Antibody substitutions against TnpB

The target was the IS66 family insertion sequence element accessory protein TnpB: MLMPSQGVRILVATRPVDFRKGHDGLASMVQSALAQDPFTGTVFVFRAKRADRMKILFWDGSGLVMTYKRLEKNSFIWPAIRDGVITLNSPQFEALFAGLDWRRVRSLEPRRPAAAE

The starting antibody Fv, numbered sequentially along each chain, was: VH: DVQLQESGPSLVKPSQTLSLTCSVTGDSIKNKSWSWIRKFPGNRLEYMGYVYNSGSHNYNPSLKSRISITRDTSKNQYYLDLNSVTTEDTATYYCANGLLQYWGQGTLVTVSA VL: DIVLTQSPATLSVTPGNSVSLSCRASQSIYDYLHWYQQKSHESPRLLIKFASESVSGIPSRFSGSGSGTDFTLSINSVETEDFGMYFCQQSYTLPFTFGGGTKLEIK

Modelled complex:
Amino acid sequence: MLMPSQGVRILVATRPVDFRKGHDGLASMVQSALAQDPFTGTVFVFRAKRADRMKILFWDGSGLVMTYKRLEKNSFIWPAIRDGVITLNSPQFEALFAGLDWRRVRSLEPRRPAAAE
Amino acid sequence: DVQLQESGPSLVKPSQTLSLTCSVTGDSIKNKSWSWIRKFPGNRLEYMGYVYNSGSHNYNPSLKSRISITRDTSKNQYYLDLNSVTTEDTATYYCANGLLQYWGQGTLVTVSA
Amino acid sequence: DIVLTQSPATLSVTPGNSVSLSCRASQSIYDYLHWYQQKSHESPRLLIKFASESVSGIPSRFSGSGSGTDFTLSINSVETEDFGMYFCQQSYTLPFTFGGGTKLEIK
Repeated sequence: MLMPSQGVRILVATRPVDFRKGHDGLASMVQSALAQDPFTGTVFVFRAKRADRMKILFWDGSGLVMTYKRLEKNSFIWPAIRDGVITLNSPQFEALFAGLDWRRVRSLEPRRPAAAE
Repeated sequence: DVQLQESGPSLVKPSQTLSLTCSVTGDSIKNKSWSWIRKFPGNRLEYMGYVYNSGSHNYNPSLKSRISITRDTSKNQYYLDLNSVTTEDTATYYCANGLLQYWGQGTLVTVSA
Repeated sequence: DIVLTQSPATLSVTPGNSVSLSCRASQSIYDYLHWYQQKSHESPRLLIKFASESVSGIPSRFSGSGSGTDFTLSINSVETEDFGMYFCQQSYTLPFTFGGGTKLEIK
């Protein structure tokens, strides 16, 4: 799977979904669970009730791409269930995807150059 | 913060097309989905469908051949067209955001000769 | 389509008492169930999202519980402004569907 490019929004659906849903079913969940447009290139991450599997959905300009990952030994460290979605930056997503503790990844916002203001 | 307002005719003749506009203020309609819902006499609510900002849509199968939901991002508006109406389409029509958190005030549309 | 069955159809209550409203789904919808209040000539107002999550600006006397197929809206110490229609709505599968409603009225 290609990693998301910089500047692409990554949203994690915090509530489990039925992984029998296919491309169109998950695109519907992007609408019904997240109130988002699935056709913008935003990367959407879903979990099942079992915490050891992940589905990722995004529009690549020509089609919906769905990636399915199952950990062999551990479970992903999922965010707590709440308002249905959280936003991750790219390093946080890479940690989540690897089954690591994404919460320990510090979010460093780029400082605006002082000369720009 | 988000406000939605329906506008359009309150009376439509049978066999005509019902056309409504939803004006959205306080948020951009970009990268989000937007819904239409109607409430019949007798308090039955029916979800009609939504449109994505990309122009793609999902309609209730009960309305599939008659409904069209479109948008115009430059006006921050989206639209409902319901073809070939009958008196059974008499209802209060609401626009709402994708998760139905923010609703317009509703507009009663009567279908009558 | 997922059918939501609300009961009772009408619930009469004296202000100050507590009530519970039921919504049952025809299949598991996990916690993708939302509760709305609608008073005469008003639009629906979201009370509870995702079965049990509070909504900003909604009095704490409203609470929700349940998951899967059986859901409950509880109103602790009903106030006079609480009378009206209550609907459940599922967002698990399109098309979204609503329950038939429960009318809460003064006893």

All structures and effects came from comparing computer predictions, and none was measured.

The first trial combined heavy-chain S33W+Y50L+Y52I with light-chain T93Q. Heavy-chain Ser33 and Tyr50 had contacted target Gln31, heavy-chain Tyr52 had rested on target Asp37, and the threonine had grazed target Lys21. Predicted binding was reduced. No reliable pose emerged, leaving the cause open.

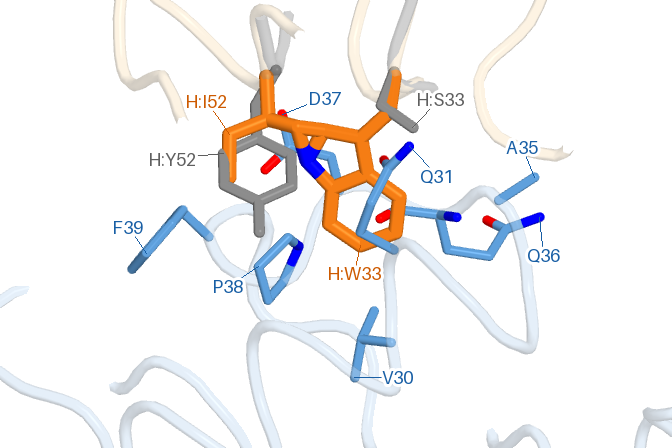
Heavy-chain S33W+Y52I is overlaid on the parent pose near target Gln31 and Asp37, with old side chains gray, new ones orange and target residues blue. In every panel, a dashed line is a polar contact in that particular model; the text counts only contacts that most of the models share.

Heavy-chain N31H+Y52T came next, with light-chain Y92K+T93P. The main contacts at stake were those of heavy-chain Tyr52 with target Asp37, and of light-chain Tyr92 with target Asp18, Lys21 and Met29. Computed binding went down, and the complex was too uncertain to interpret.

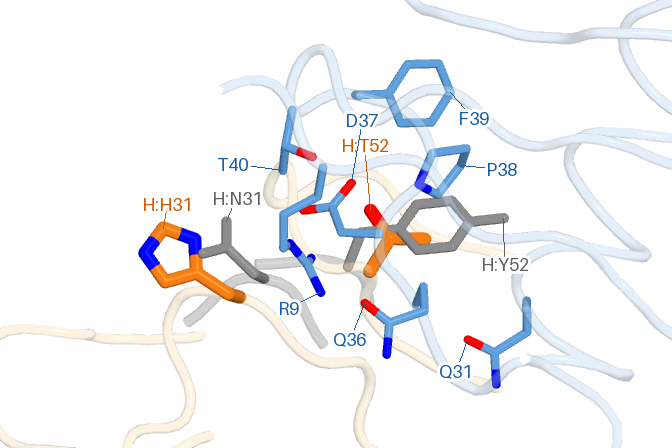
Heavy-chain N31H+Y52T is overlaid on the parent pose near target Gln36 and Asp37.

Heavy-chain Y52H+S56F+N58Q was joined by light-chain Y32N. The best-connected of these residues, light-chain Tyr32, had hydrogen-bonded to the target backbone at Arg15 and Pro16 and lain against target Arg15, Met29 and Ala33. The set was predicted to impair binding and gave no dependable structure.

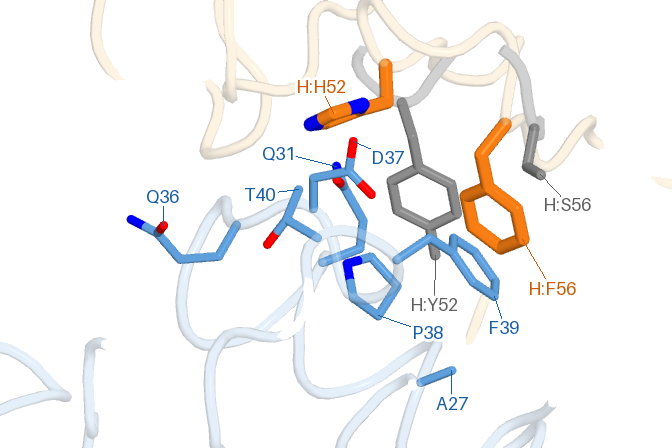
Heavy-chain Y52H+S56F is overlaid on the parent pose near target Asp37 and Phe39.

Heavy-chain N58D+Q101D made two residues acidic, neither of which had steadily touched the target. Predicted binding improved, and the variant became the parent sequence. Heavy-chain Asp58 only brushed target Gln31, while heavy-chain Tyr52 gained a hydrogen bond to it, so the benefit may have been indirect.

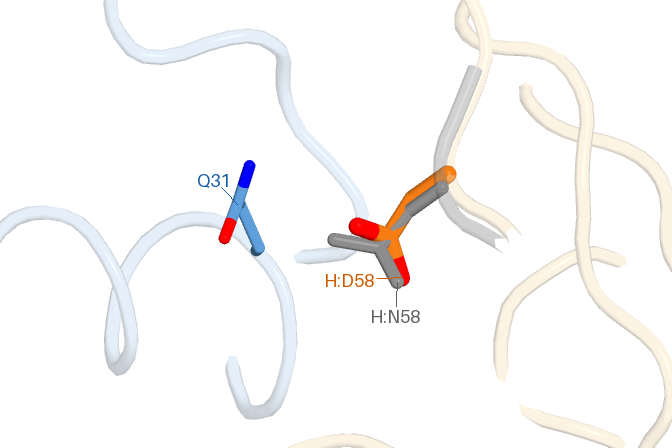
Heavy-chain N58D appears beside target Gln31, with the old binder overlaid on the new pose.

Heavy-chain S54G with light-chain Y32R replaced a serine hydrogen-bonded to target Asp37 and a ring lying against target Met29 and Ala33. Computed binding fell sharply. No pose was trustworthy, although a charged arginine would plausibly suit that nonpolar patch poorly.

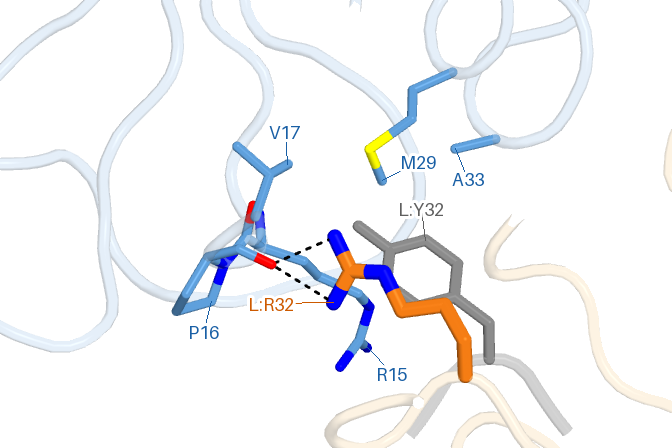
Light-chain Y32R is shown with target Arg15, Met29 and Ala33.

Heavy-chain N53S was tried with light-chain I29V+Y92A+F96T. The asparagine had hydrogen-bonded to target Gln36, the tyrosine had touched target Lys21, Met29 and Ser32, and the phenylalanine had also met Ser32; the isoleucine had no steady contact. Predicted binding improved greatly, and all four substitutions were kept. Heavy-chain Ser53 bonded to target Asp37 through both side chain and backbone, heavy-chain Ser54 added a backbone bond to it, and heavy-chain Tyr52 reached target Pro38 and Phe39 while losing its bond to Gln31. Smaller side chains may have let the loop settle around the aspartate, a good hydrogen-bond acceptor, but no single substitution could be credited.

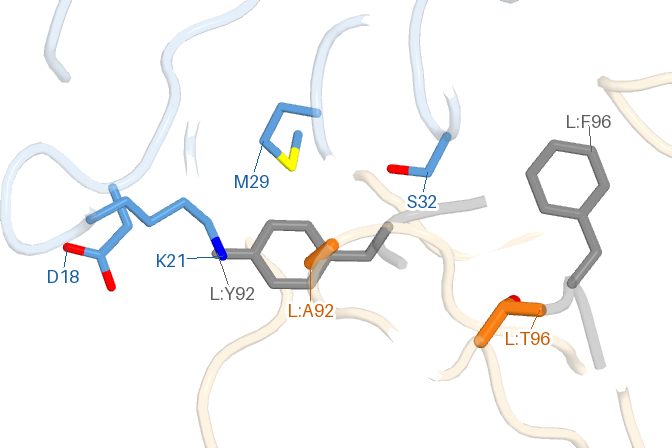
Light-chain Y92A+F96T is shown with target Lys21, Met29 and Ser32.

Heavy-chain S53N with light-chain S54R+A92Y+T96F reversed three of those changes and altered a serine outside the interface. Heavy-chain Ser53 had held target Asp37, and the light-chain Ala92 backbone had bonded to target Lys21. Computed binding dropped steeply. The restored rings regained their contacts, but heavy-chain Asn53 returned to target Gln36, suggesting that the bonds around target Asp37 mattered more than the extra packing.

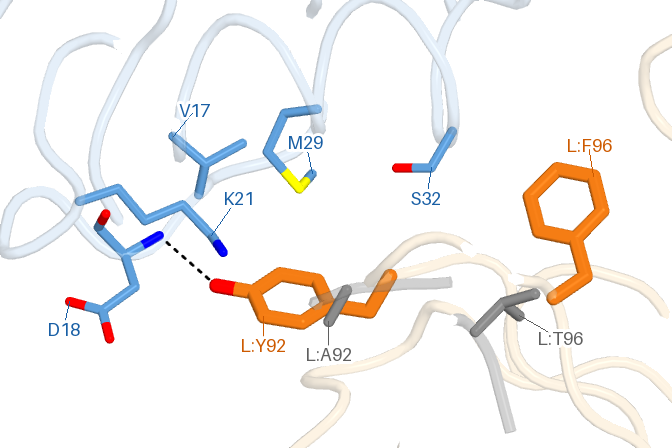
Light-chain A92Y+T96F appears with target Asp18, Lys21, Met29 and Ser32.

Light-chain Y30N+F50Q exchanged two rings for amides. The tyrosine had covered target Pro16, Val17, Asp18 and Lys49, and the phenylalanine had leaned on target Arg15. The pair was predicted to impair binding severely. Light-chain Gln50 hydrogen-bonded to that arginine, but light-chain Asn30 merely grazed target Asp18. The new bond probably could not repay the lost aromatic surface.

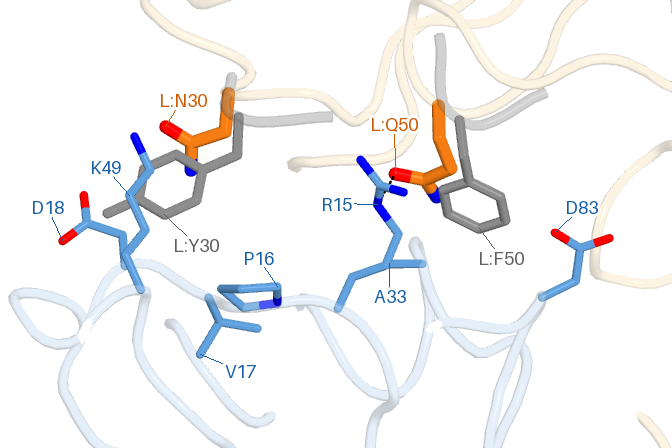
Light-chain Y30N+F50Q is shown with target Arg15, Pro16, Asp18 and Lys49.

Light-chain F50T+E53R changed two partners of target Arg15, the ring and a salt-bridging glutamate. Predicted binding was reduced. The threonine hydrogen-bonded to target Arg15 and Asp83, but light-chain Arg53 put a positive charge beside the target arginine, likely turning attraction into repulsion.

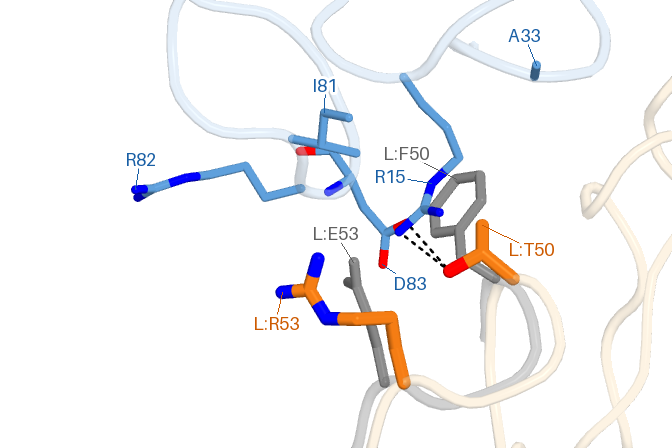
Light-chain F50T+E53R appears with target Arg15, Arg82 and Asp83.

Heavy-chain Y50F+Y52F+S53R accompanied light-chain D31E. The heavy-chain residues had engaged target Gln31 and Asp37 through Phe39, and the aspartate had paired with target Arg15. Computed binding went down. The salt bridge survived, but heavy-chain Phe52 left target Pro38 and Phe39, and heavy-chain Arg53 gave up target Asp37 to lie near target Arg9. Lost hydrogen bonds and like charges may both have contributed.

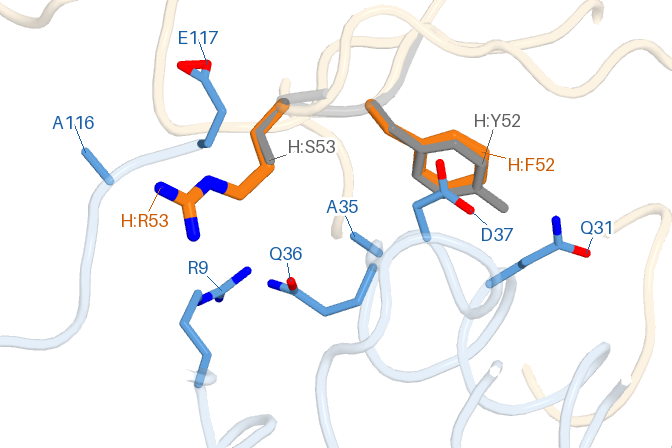
Heavy-chain Y52F+S53R appears near target Arg9 and Asp37, with the old binder overlaid on the new pose.

Heavy-chain Y52F was then combined with light-chain Y30I+E53W+L94F. The tyrosines had covered the target patches around Pro38 and Pro16, the glutamate had paired with target Arg15, and the leucine had touched target Ser28 and Ser32. Predicted binding was essentially unchanged, and the parent sequence stayed. Light-chain Trp53 spread over target Arg15, Ile81 and Arg82, perhaps offsetting the lost salt bridge and the shorter reach of light-chain Ile30.

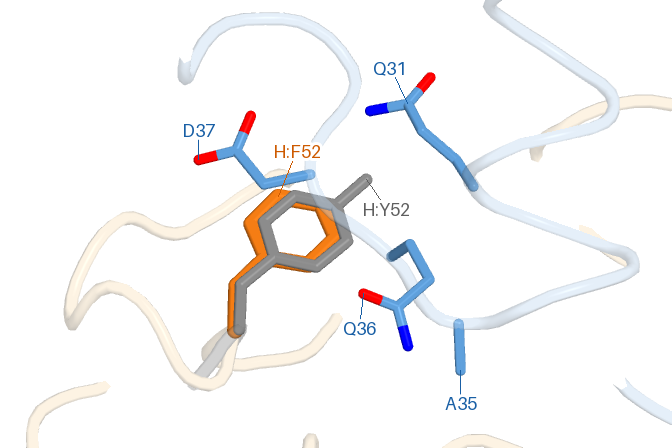
Heavy-chain Y52F appears near target Gln31 and Asp37, with the old binder overlaid on the new pose.

Heavy-chain S33N alone replaced a serine hydrogen-bonded to target Gln31. Computed binding went up, and the substitution entered the parent sequence. The asparagine kept that bond and added one to the backbone of target Gln36, probably because its longer amide could bridge both. Heavy-chain Gly98 also gained a backbone bond to target Gln31, and heavy-chain Ser56 met target Phe39.

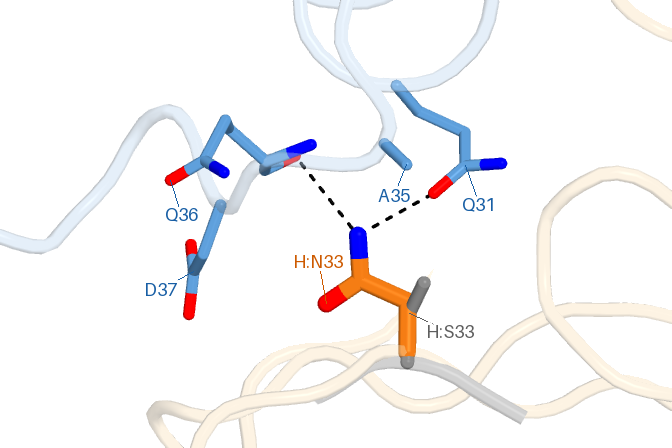
Heavy-chain S33N is shown with target Gln31 and Gln36.

Light-chain F50Q+L94Y altered residues resting on target Arg15 and Ser28, respectively. Predicted binding was greatly reduced. Both replacements kept those partners, but the pose shifted and heavy-chain Asn33 lost its bonds to target Gln31 and Gln36. The cost may therefore have arisen across the interface from the substitutions.

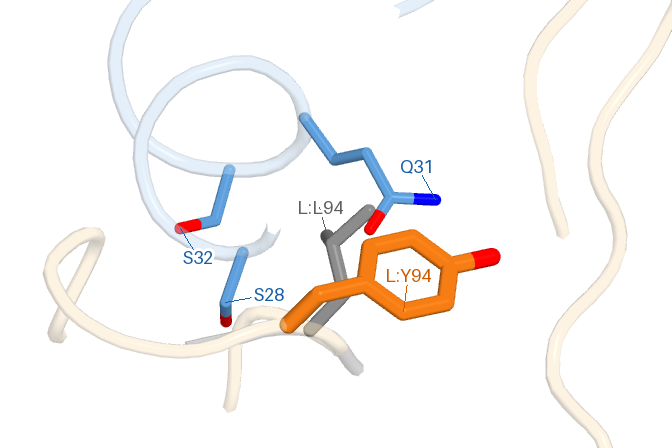
Light-chain L94Y appears near target Ser28 and Gln31, with the old binder overlaid on the new pose.

Light-chain Y32R, now by itself, removed the tyrosine that bonded to the target backbone and lay against target Arg15, Met29 and Ala33. It was predicted to impair binding strongly. The arginine retained only the backbone bond to target Pro16, suggesting that the site needed the ring as well as a hydrogen-bond donor.

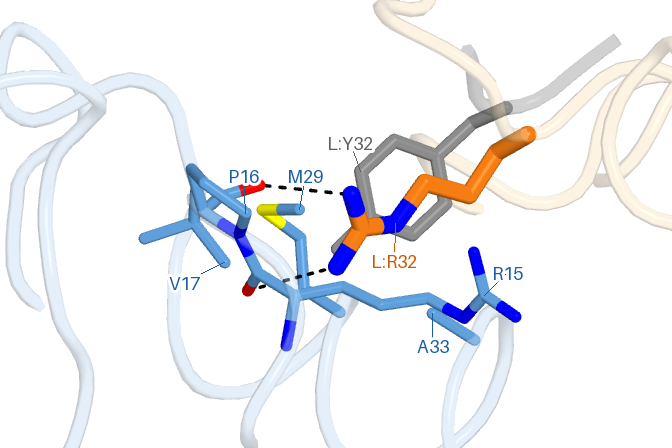
Light-chain Y32R is shown with target Arg15, Pro16, Met29 and Ala33.

Light-chain Y30K+T93Y replaced the ring spanning target Pro16 through Asp18 and Lys49, and a threonine hydrogen-bonded to target Lys21. Computed binding fell markedly. The lysine reached only target Val17 and Asp18, and the new tyrosine touched target Lys21 without bonding. Either loss could have been responsible.

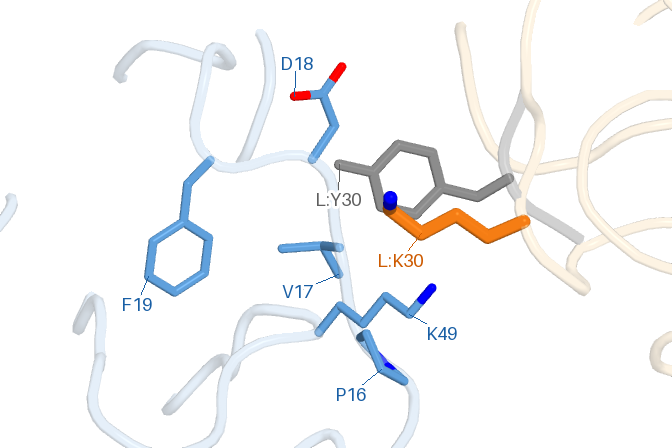
Light-chain Y30K appears with target Pro16, Val17, Asp18 and Lys49.

Heavy-chain N33L+S53L put leucines in place of polar residues bonded to target Gln31, Gln36 and Asp37. A large reduction in predicted binding followed. The leucines touched the same residues, but the side-chain hydrogen bonds vanished, as did those from heavy-chain Ser54 and Gly98. Nonpolar contact was apparently a poor replacement on this polar surface.

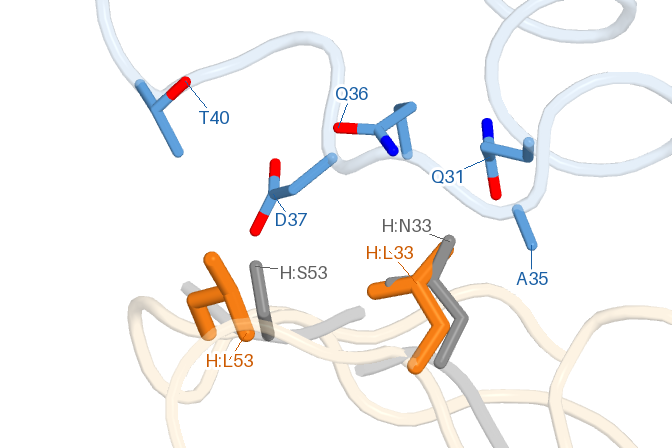
Heavy-chain N33L+S53L is shown with target Gln31, Gln36 and Asp37.

Heavy-chain Y52H+S54T came with light-chain Y30M+L94V. The heavy-chain pair had engaged target Asp37 and its surroundings, and the light-chain pair the target's Pro16 patch and Ser28. Computed binding declined. In a shifted pose, heavy-chain His52 touched only target Asp37, the hydrogen bonds from heavy-chain positions 53 and 54 disappeared, and light-chain Met30 missed target Lys49. The loosened hold on the aspartate was one likely cause.

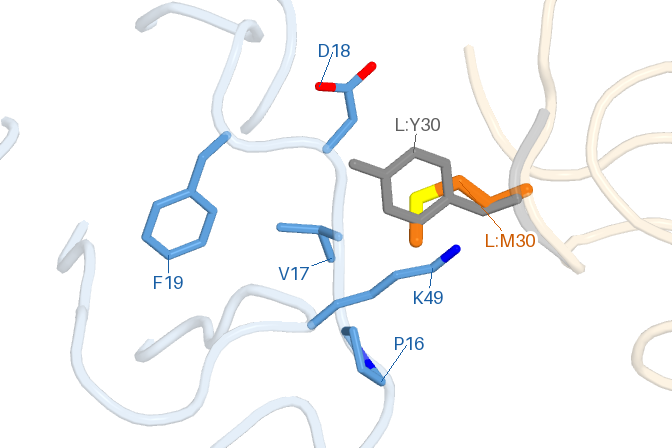
Light-chain Y30M appears with target Pro16, Val17, Asp18 and Lys49.

Heavy-chain S53R with light-chain S91R replaced serines bonded to target Asp37 and Ser32, respectively. The pair was predicted to impair binding greatly. Light-chain Arg91 added bonds to the target backbone, but the pose moved, heavy-chain Asn33 lost its former bonds, and heavy-chain Arg53 again left target Asp37 for the vicinity of target Arg9, where repulsion probably added to the cost.

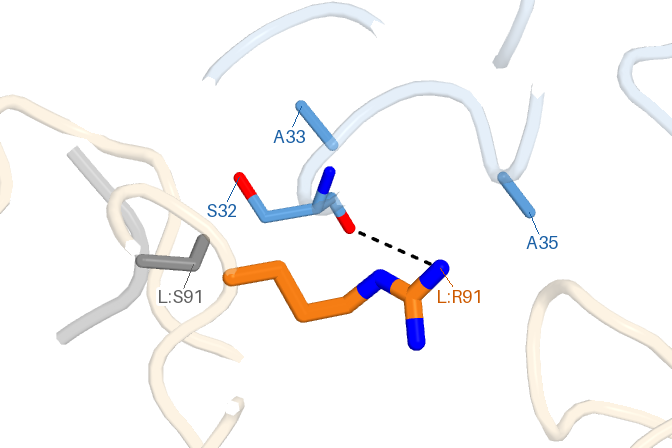
Light-chain S91R is shown with target Ser32, Ala33 and Ala35.

The best design carried heavy-chain S33N+N53S+N58D+Q101D and light-chain I29V+Y92A+F96T. Its interface was confidently modelled, and its predicted binding was greatly improved over the start.

Its sequence was: VH: DVQLQESGPSLVKPSQTLSLTCSVTGDSIKNKNWSWIRKFPGNRLEYMGYVYSSGSHDYNPSLKSRISITRDTSKNQYYLDLNSVTTEDTATYYCANGLLDYWGQGTLVTVSA VL: DIVLTQSPATLSVTPGNSVSLSCRASQSVYDYLHWYQQKSHESPRLLIKFASESVSGIPSRFSGSGSGTDFTLSINSVETEDFGMYFCQQSATLPTTFGGGTKLEIK

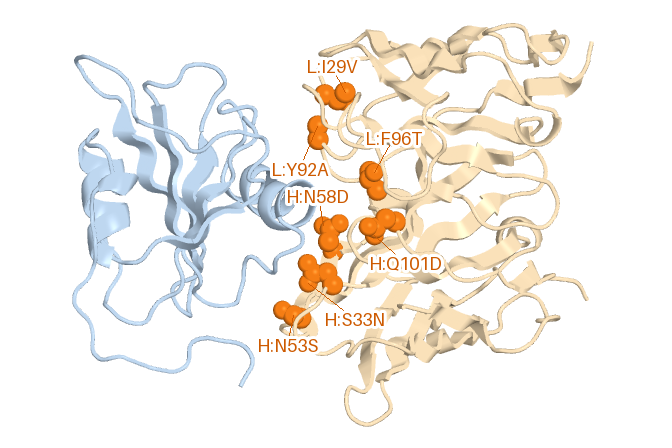
The whole final complex is shown with the target pale blue, the binder pale orange and side chains that differ from the start as orange spheres.

On the heavy chain, the predictions favored compact hydrogen-bonding residues: Asn33 between target Gln31 and Gln36, and Ser53 and Ser54 around target Asp37, with heavy-chain Tyr52 covering target Pro38 and Phe39. On the light chain, they favored the rings of Tyr30, Tyr32 and Phe50 against the target surface around Arg15 and Pro16. Light-chain Asp31 and Glu53 paired with that arginine, although tryptophan at 53 was tolerated in one combination. Small residues at light-chain 92 and 96 and aspartates at heavy-chain 58 and 101 were favored only as parts of groups. The predictions argued against positive charge beside target Arg9 or Arg15, leucines in place of the heavy-chain hydrogen bonders, and loss of the light-chain Tyr32 ring.